# Side-chain replacements in a nanobody against 6-carboxy-5,6,7,8-tetrahydropterin synthase

Target, 6-carboxy-5,6,7,8-tetrahydropterin synthase: MEIRLDGWRLNLTFAAAHFIADYSKCSRLHGHSYAVSIVIKGEPKKGIILDFVELKNKIRQIIEELDHKVIIPTKGEIKINMGENEIEVKHREKRFIFPKEDCAFIPTESSSAENLASYILQKFLESFVPPSNIEEVGIGVDEGYGQGAWAWRKIK

Starting nanobody (VHH): QVQLVESGGGLVQAGGSLRLSCAASGFTSSIYLINWFRRAPGKEREFVAAIAWSFGPPFYTDSVQGRFTISRDHAKNTVSLQMNSLRPEDTAVYYCAADTARRREYRHYWGQGTRVTVSA

This is the structural model for those sequences.
């Protein structure tokens, strides 16, 4: 059995900018409206899998860190030079300078929807101690309506 | 609302090692990066290393890559900088700095600094 939170309908959304190095038009700085959905698979315990309010609050806390930010992947080929108030981001002939406070750093190779889904799933699981009735957790990240990626983790 | 206290500075000969520590207190849940910066005599403060407060790889300036290691102890709210193969040009006051964000209020907090002297 599963419960689902639909990111668009619940307004579990954020706006962010990014680029994907060496990937056609996506290598230019651009932005998306993102939505974060969650699926929890498990067996009801006293008729309930999990509290929906708690799930929504955890997702909102994670996306607040990404909202209105430039998303900077830290494990890829881009070079990041840290300053006191700015960062310089370089790849090949491209150079960007951003205010440090305008950036969100994620420990991924890219800022693709696949990497964001994996990152948000990992962040969710850091603060979530799964009760014994939970079997699997999935995080979906959409880049605008109709396209996105899902990451899944089996608990049991 | 975040306090940072550095320790571990001192005098060491070139090729030696030192371990700096930064203890964080106050609203540490608002921290997203802990940094080390340094200021050499007559020079501007420069970035040395950083690590995410929660999860992520460390960052290093090129001149210390492979010689310095930044690490974090979640239980003690401390960040350490292990400095190996020290050179005279590493002589500086080393500062711990925290980047914080809470409800989109961004602040930088600085420790008092700890002095590192590397003799030839």
């Amino acid at each position: 059995m599963e419960i689902r939170l639909d990111g668009w309908r619940l307004n579990l959304t954020f706006a962010a900018a990014h680029f994907i190095a060496d990937y056609s038009k996506c290598s230019r700085l651009h932005g998306h409206s993102y939505a974060v959905s969650i699926v929890i698979k498990g067996e009801p315990k006293k008729g309930i899998i999990l509290d929906f309010v708690e799930l929504k609050n955890k997702i909102r806390q994670i996306i607040e860190e990404l909202d209105h930010k430039v998303i900077i992947p830290t494990k890829g080929e881009i070079k990041i030079n840290m300053g006191e108030n700015e960062i310089e981001v370089k790849h090949r002939e491209k150079r960007f300078i951003f205010p440090k406070e305008d950036c969100a750093f994620i420990p991924t190779e890219s800022s693709s929807a696949e990497n964001l889904a994996s990152y948000i799933l990992q962040k969710f699981l850091e603060s979530f101690v799964p009760p014994s009735n939970i079997e699997e957790v999935g995080i979906g990240v959409d880049e605008g309506y109709g396209q996105g990626a899902w990451a899944w983790r089996k608990i049991k | 609302q975040v306090q940072l206290v550095e320790s571990g500075g001192g005098l060491v000969q070139a090729g030696g090692s030192l371990r700096l520590s930064c203890a964080a207190s106050g609203f540490t849940s608002s921290i997203y990066l802990i940094n080390w910066f340094r200021r050499a005599p007559g020079k501007e403060r420069e970035f040395v290393a950083a690590i995410a407060w929660s999860f992520g790889p460390p960052f290093y300036t090129d001149s210390v890559q492979g010689r310095f290691t930044i690490s974090r102890d979640h239980a003690k709210n401390t960040v350490s900088l292990q400095m190996n193969s020290l050179r005279p040009e590493d002589t500086a006051v080393y500062y711990c700095a925290a980047d914080t964000a809470r409800r989109r209020e961004y602040r930088h907090y600085w420790g008092q600094g700890t002095r590192v002297t590397v003799s030839a």

Residues are numbered sequentially along each chain, not by an antibody scheme. All structures and outcomes here were computed, and none was tested at the bench.

The site combined a hydrophobic patch, formed by target Ile80, Met82 and Phe105, with several charged side chains. In the starting model, binder Leu33, Phe47 and Phe59 covered the patch, while binder Asn35 and Asp99 held target Lys100. Salt bridges also joined binder Arg45 to target Glu84 and binder Arg104 to target Asp67. Each candidate was built from and compared with the working design, the best sequence up to that point.

## Candidate 1: Ala101Asp

In the computational screen, Ala101Asp was predicted to leave binding about the same. Binder Ala101, in CDR3, had no stable target contact, whereas the aspartate formed a salt bridge with target Lys69. Elsewhere, binder Ser54 lost its hydrogen bond to target Lys123, which may have offset the new charge pair. The starting sequence remained the working design.

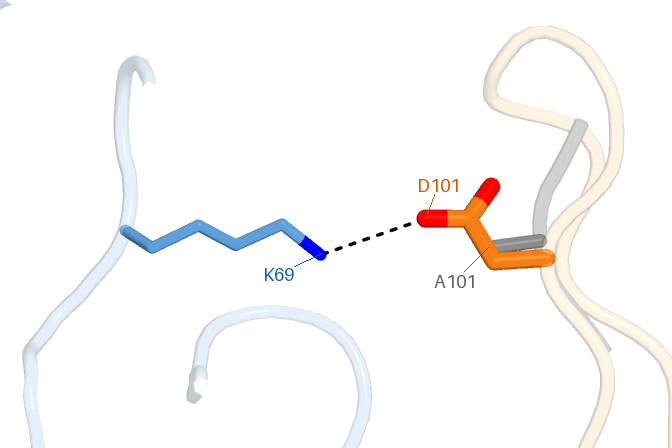
Binder Ala101Asp beside target Lys69, with the old side chain gray, the new one orange and the target residue blue. Each close-up shows one of several predicted models, with close polar atoms joined by dashes; the description keeps to bonds found in a majority of the models.

## Candidate 2: Tyr32Val and Tyr106Phe

With Tyr32Val and Tyr106Phe made, binding was expected to be better. In CDR1, Tyr32 had only grazed target Lys100 and Glu101, and the smaller valine made no stable contact. In CDR3, removing the hydroxyl at position 106 shifted the ring's packing from target Lys69 and Glu101 to Lys100 and Glu101. This candidate alone could not separate the two effects. Both replacements were carried forward.

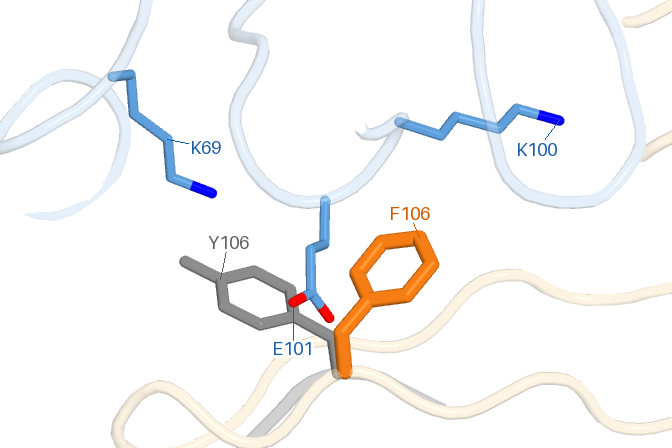
Binder Tyr106Phe with target Lys69, Lys100 and Glu101.

## Candidate 3: Phe59Tyr and Phe106Leu

With Phe59Tyr and Phe106Leu present, the binder's hold was predicted to loosen sharply. Phe59, in CDR2, had rested against target Thr74, Ile80 and Met82, and binder Phe106 against target Lys100 and Glu101. The variant could not be placed reliably, so its contacts were unknown. A hydroxyl on the hydrophobic patch, the missing CDR3 ring, or both could have been responsible. Neither replacement was kept.

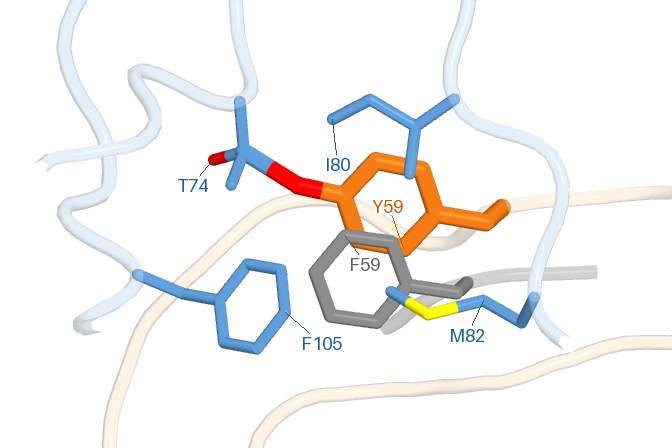
Binder Phe59Tyr with target Thr74, Ile80, Met82 and Phe105.

## Candidate 4: Phe106Tyr

Put simply, Phe106Tyr left the modelled binder sticking about as well as before. The phenylalanine had packed against target Lys100 and Glu101, and the restored tyrosine kept the Glu101 contact. Either ring apparently served here, which pointed to Tyr32Val as the source of the gain in candidate 2, although the contacts did not explain why. The working design kept Phe106.

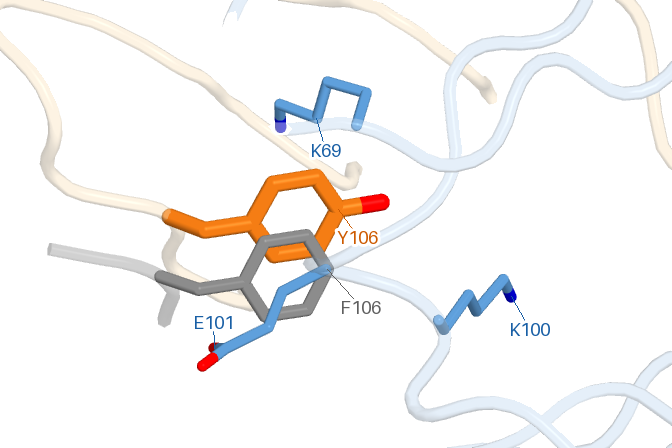
Binder Phe106Tyr with target Lys69, Lys100 and Glu101.

## Candidate 5: Ala101His

Predicted target engagement with Ala101His was comparable to that of the working design. The histidine reached from CDR3 to lie against target Glu65, where alanine had found no lasting partner. Touching an exposed polar side chain may have been worth little more than the water it displaced. The replacement was set aside.

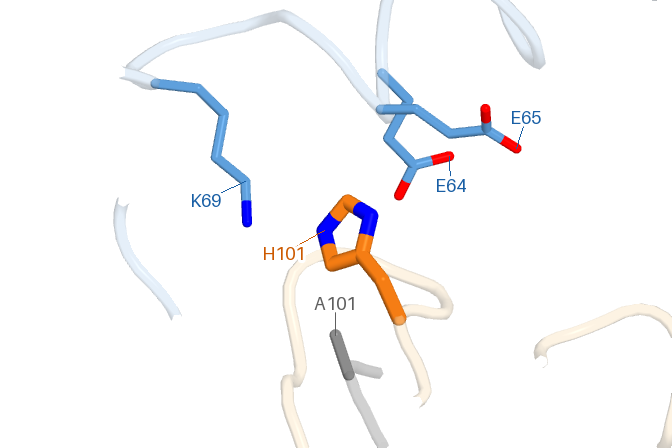
Binder Ala101His with target Glu64, Glu65 and Lys69.

## Candidate 6: Phe59Val

The complex bearing Phe59Val was predicted to be looser than that of the working design. The binder's ring had spanned target Thr74, Ile80 and Met82, and the valine variant gave no trustworthy pose. Valine is also hydrophobic, so the patch seemed to need the reach or flat face of phenylalanine as well. Phe59 stayed.

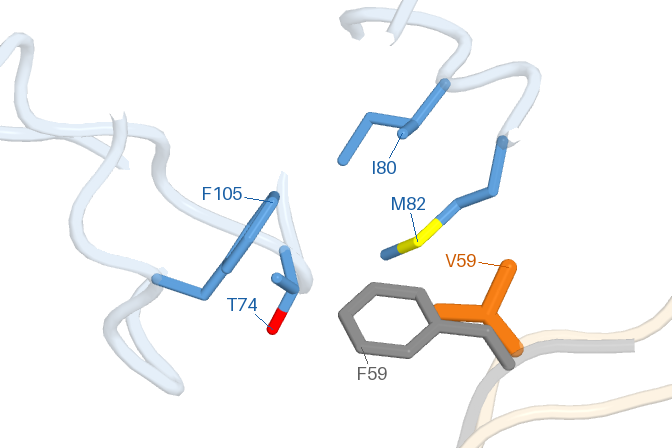
Binder Phe59Val with target Thr74, Ile80, Met82 and Phe105.

## Candidate 7: Ala101Asp

Screened on the current working design, Ala101Asp was predicted to strengthen binding. As in candidate 1, an alanine without a stable partner gave way to a carboxylate paired with target Lys69. This time the binder carried Val32 and Phe106, and no contact was lost elsewhere. The value of the salt bridge therefore appeared to depend on the rest of the interface. Asp101 was carried forward.

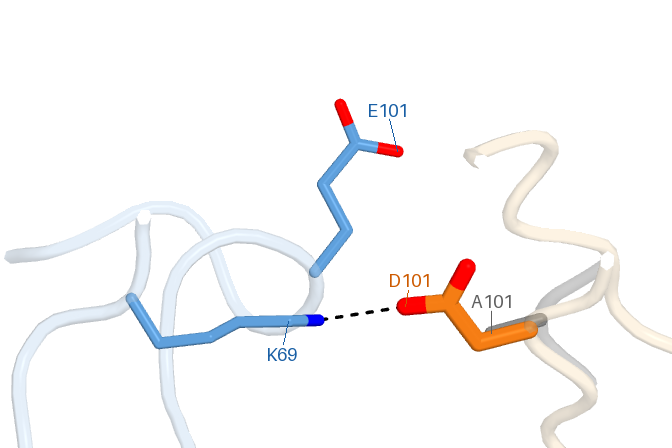
Binder Ala101Asp with target Lys69 and Glu101.

## Candidate 8: Phe106Tyr and His108Arg

Once Phe106Tyr and His108Arg were made, better binding was expected. The ring at binder position 106 still lay against target Lys100 and Glu101. Nearby in CDR3, His108 had hydrogen-bonded to target Asn85. The longer arginine kept that bond and added one to the backbone of target Glu84, despite coming close to the like charge of target Lys100.

Binder Leu33 gained packing against target Lys100, binder Phe47 took over from Phe37 against target Gly83, and binder Pro57 left target Lys75 and Pro107. Since Phe106Tyr alone had been neutral earlier, the arginine was the likelier contributor, though it was not isolated here. Both replacements entered the working design.

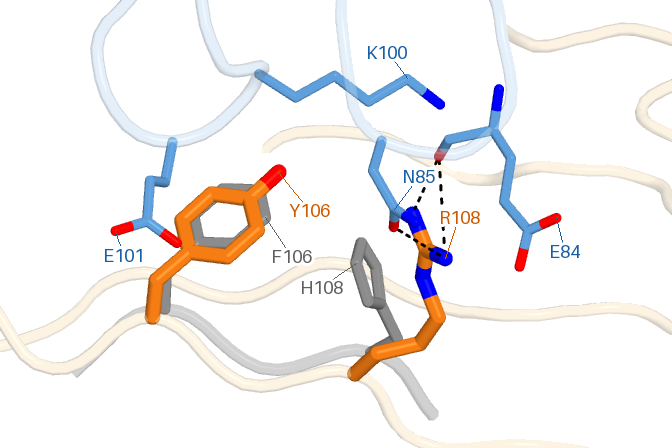
Binder His108Arg and Phe106Tyr with target Glu84, Asn85, Lys100 and Glu101.

## Candidate 9: Leu33Val and Arg103Lys

With Leu33Val and Arg103Lys in place, the computed hold on the target loosened greatly. Leu33, in CDR1, had touched target Met82, Lys100 and Phe105, but the shorter valine reached only Met82. In CDR3, a backbone hydrogen bond between Arg103 and target Glu64 disappeared with lysine. Binder Phe59 also lost target Phe105, so uncovering the hydrophobic patch was one plausible cause. New packing of binder Phe59 against target Asn81 and a salt bridge from binder Asp99 to target Lys100 did not compensate. The pair was dropped.

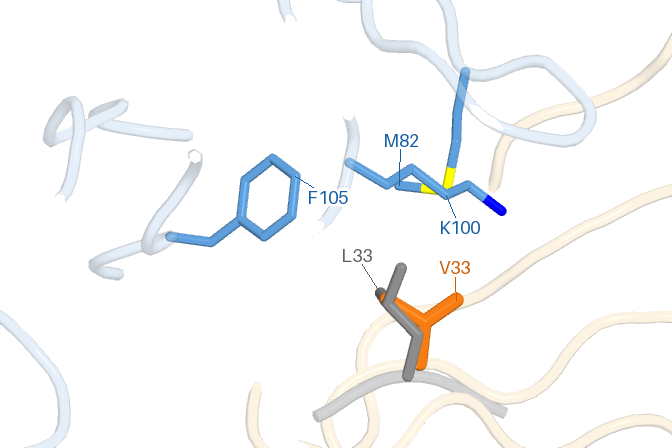
Binder Leu33Val with target Met82, Lys100 and Phe105.

## Candidate 10: Arg108Tyr

Arg108Tyr greatly reduced predicted engagement relative to the working design. Tyrosine kept the hydrogen bond to the backbone of target Glu84 and removed the like charge near target Lys100, but lost the bond to target Asn85. Binder Leu33 and Tyr106 also came away from target Lys100, and binder Phe47 from target Gly83. These losses apparently outweighed gains elsewhere, including a salt bridge from binder Asp99 to target Lys100. Both histidine and arginine had bonded to Asn85, suggesting that this link mattered. Arg108 was retained.

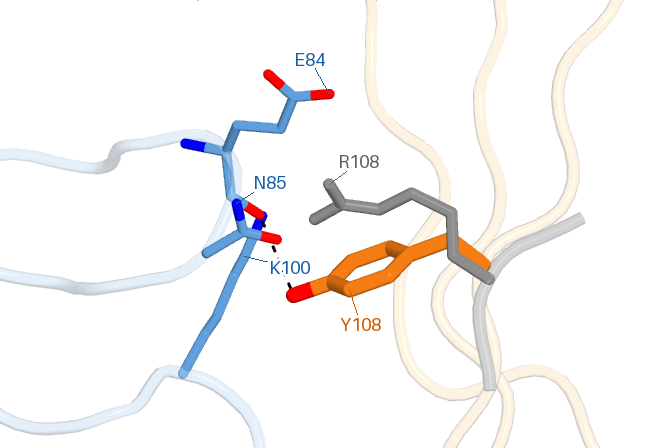
Binder Arg108Tyr with target Glu84, Asn85 and Lys100.

## Candidate 11: Phe59Thr and Tyr106Lys

The complex carrying Phe59Thr and Tyr106Lys was expected to be far looser. Binder Phe59 had covered target Ile80, Met82 and Phe105, and binder Tyr106 had lain along target Lys100 and Glu101. No dependable arrangement emerged with both rings gone. Threonine offers little hydrophobic surface, and lysine could have been repelled by target Lys100, but their shares of the loss were unresolved. Neither was adopted.

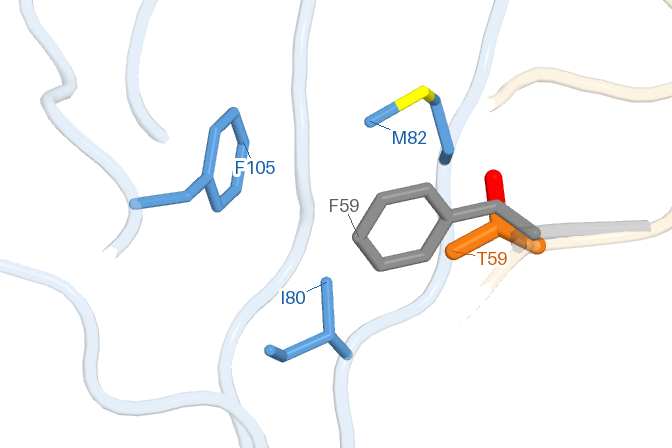
Binder Phe59Thr, laid onto the earlier design's pose, with target Ile80, Met82 and Phe105.

## Candidate 12: Ala50Gly and Asp99Lys

In short, Ala50Gly and Asp99Lys were predicted to make the binder stick much less tightly. Ala50, in CDR2, had brushed target Met82, and Asp99, in CDR3, had lightly touched target Lys100. The variant's position was uncertain. Reversing the charge beside a target lysine could have caused repulsion, while glycine could have made the binder's backbone more flexible. Both were discarded.

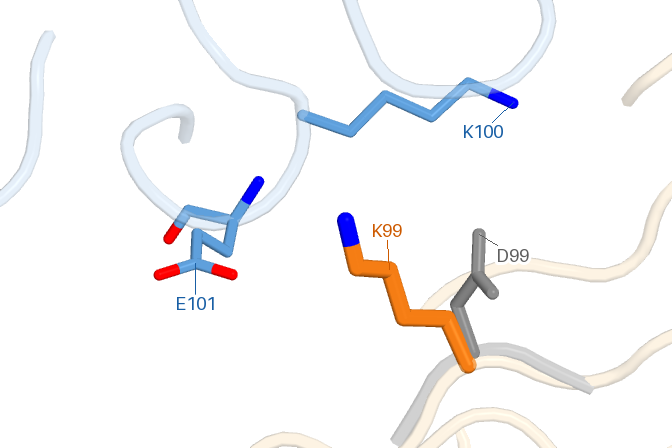
Binder Asp99Lys, overlaid on the earlier design's pose, with target Lys100 and Glu101.

## Candidate 13: Asn35Leu

The screen predicted that Asn35Leu would weaken binding severely. Asn35, in CDR1, had hydrogen-bonded to target Lys100, and the leucine variant could not be positioned with confidence. Leucine is similar in size, but its side chain cannot accept a hydrogen bond. This single replacement thus suggested that the target lysine needed a polar partner here. Asn35 stayed.

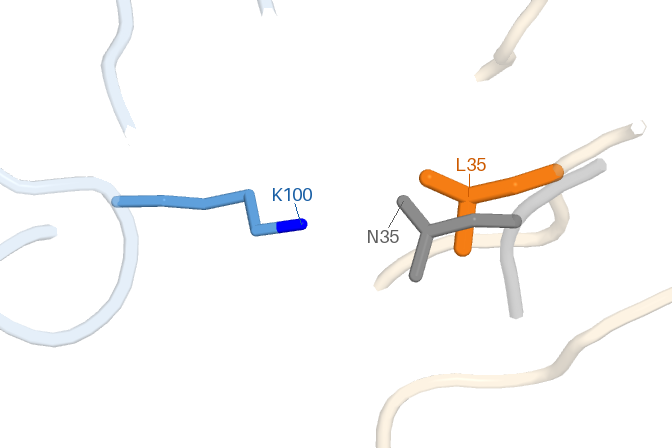
Binder Asn35Leu with target Lys100.

## Candidate 14: Tyr106Gly

With Tyr106Gly made, binding was expected to be far poorer. Glycine removed the CDR3 ring that had rested on target Lys100 and Glu101, and no reliable complex resulted. Because phenylalanine had served about as well as tyrosine, the cost probably came from lost ring packing or a floppier loop, more than from the hydroxyl. Tyr106 was kept.

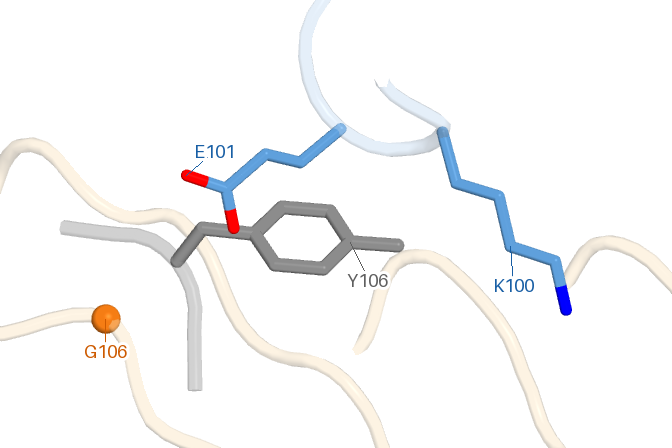
Binder Tyr106Gly with target Lys100 and Glu101.

## Candidate 15: Asn35Lys and Phe59Ile

When Asn35Lys and Phe59Ile were present, the predicted hold loosened drastically. Binder Asn35 had bonded to target Lys100, and binder Phe59 had packed against target Ile80, Met82 and Phe105. The new contacts could not be established. A like charge facing Lys100 and a smaller side chain over the patch were both plausible liabilities. The working design was unchanged.

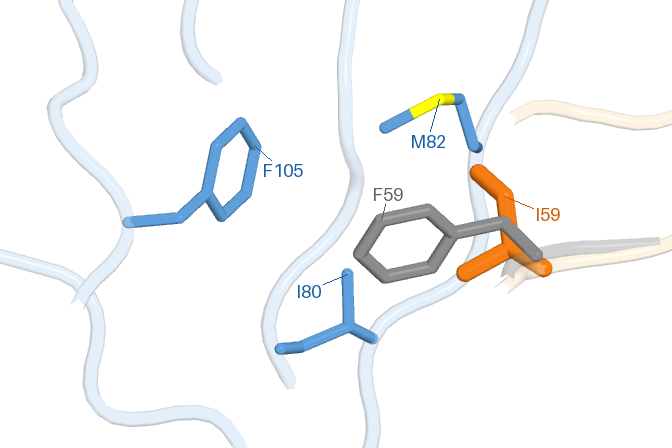
Binder Phe59Ile, laid onto the earlier design's pose, with target Ile80, Met82 and Phe105.

## Candidate 16: Ala50Asn and Ser54Phe

Put plainly, Ala50Asn and Ser54Phe made the modelled binder stick far less tightly. The original CDR2 residues had only skimmed target Met82 and Lys123, respectively. Both replacements added bulk and may have crowded their surroundings, but without a credible pose the cause stayed open. Neither was carried forward.

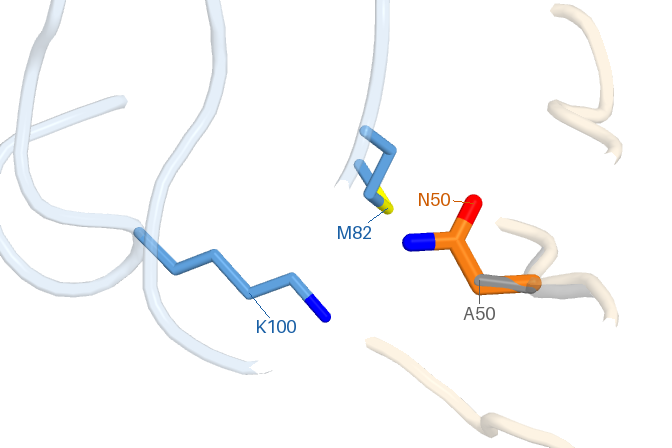
Binder Ala50Asn, overlaid on the earlier design's pose, with target Met82 and Lys100.

## Candidate 17: Pro57Lys

Pro57Lys greatly improved predicted engagement over the working design. Pro57, in CDR2, had packed against target Thr74. Lysine preserved that packing and added a hydrogen bond to the Thr74 backbone, and binder Phe55 settled against the same residue. Proline cannot donate a hydrogen bond and restricts the backbone, so lysine may have both supplied a donor and let the loop fit more closely. Lys57 joined the working design.

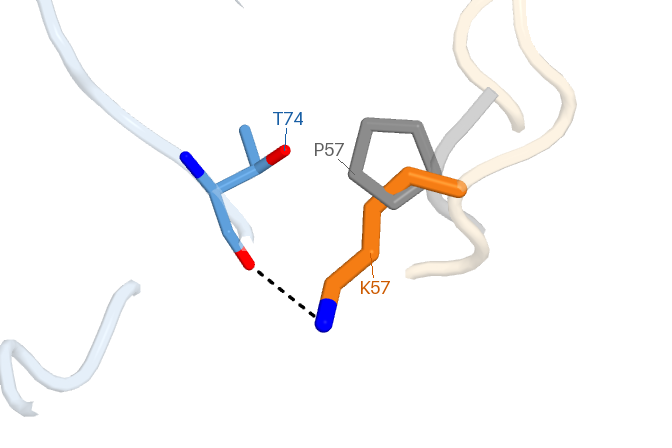
Binder Pro57Lys with target Thr74.

## Candidate 18: Asn35Trp and Arg104Leu

The complex bearing Asn35Trp and Arg104Leu was predicted to be much looser. Binder Asn35 had hydrogen-bonded to target Lys100, and Arg104, in CDR3, had formed a salt bridge with target Asp67. The variant yielded no convincing placement. Tryptophan was probably too bulky to stand in for the amide, and leucine cannot pair with a carboxylate, so either could have contributed. Both were rejected.

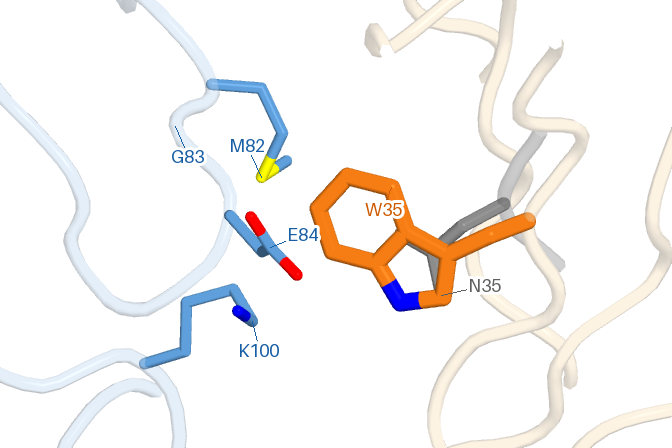
Binder Asn35Trp with target Met82, Gly83, Glu84 and Lys100.

## Final design: Tyr32Val, Pro57Lys, Ala101Asp and His108Arg

Candidate 17 ranked best overall. It had a confidently modelled interface and was predicted to bind far better than the start. Binder position 106 had returned to its original tyrosine.

Final sequence: QVQLVESGGGLVQAGGSLRLSCAASGFTSSIVLINWFRRAPGKEREFVAAIAWSFGKPFYTDSVQGRFTISRDHAKNTVSLQMNSLRPEDTAVYYCAADTDRRREYRRYWGQGTRVTVSA

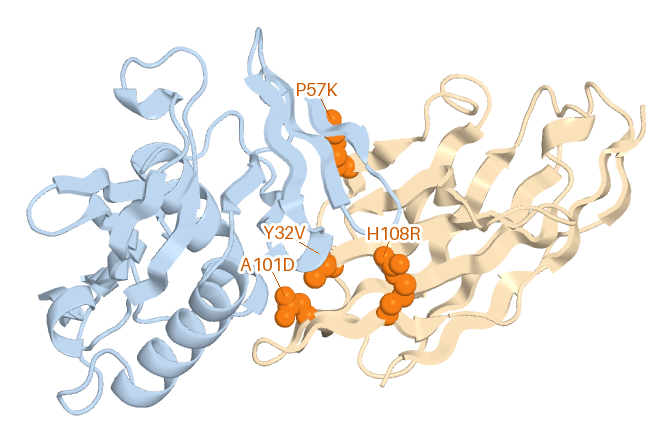
The whole final complex, with the target pale blue, the binder pale orange and the side chains that differ from the start as orange spheres.

## What the predictions favored

Over target Ile80, Met82 and Phe105, the predictions favored phenylalanine at binder position 59, supported by Phe47 and Leu33. Around target Lys100, they favored the hydrogen-bonding binder Asn35, an aromatic ring at 106 and, on evidence from a paired replacement only, an acidic residue at 99.

Polar partners completed the preferred interface: binder Lys57 for the backbone of target Thr74, binder Arg108 for target Asn85 and the Glu84 backbone, and binder Asp101 for target Lys69. Binder Arg45 and Arg104 also formed salt bridges with target Glu84 and Asp67, though neither was varied alone. Valine appeared preferable to tyrosine at binder position 32.

The clearest things to avoid in the binder were losing the ring at 59 or 106, a nonpolar side chain at 35, and tyrosine at 108. Paired replacements argued more tentatively against a positive charge at 35 or 99, a shorter side chain at 33, a hydroxyl at 59, and added bulk at 50 or 54.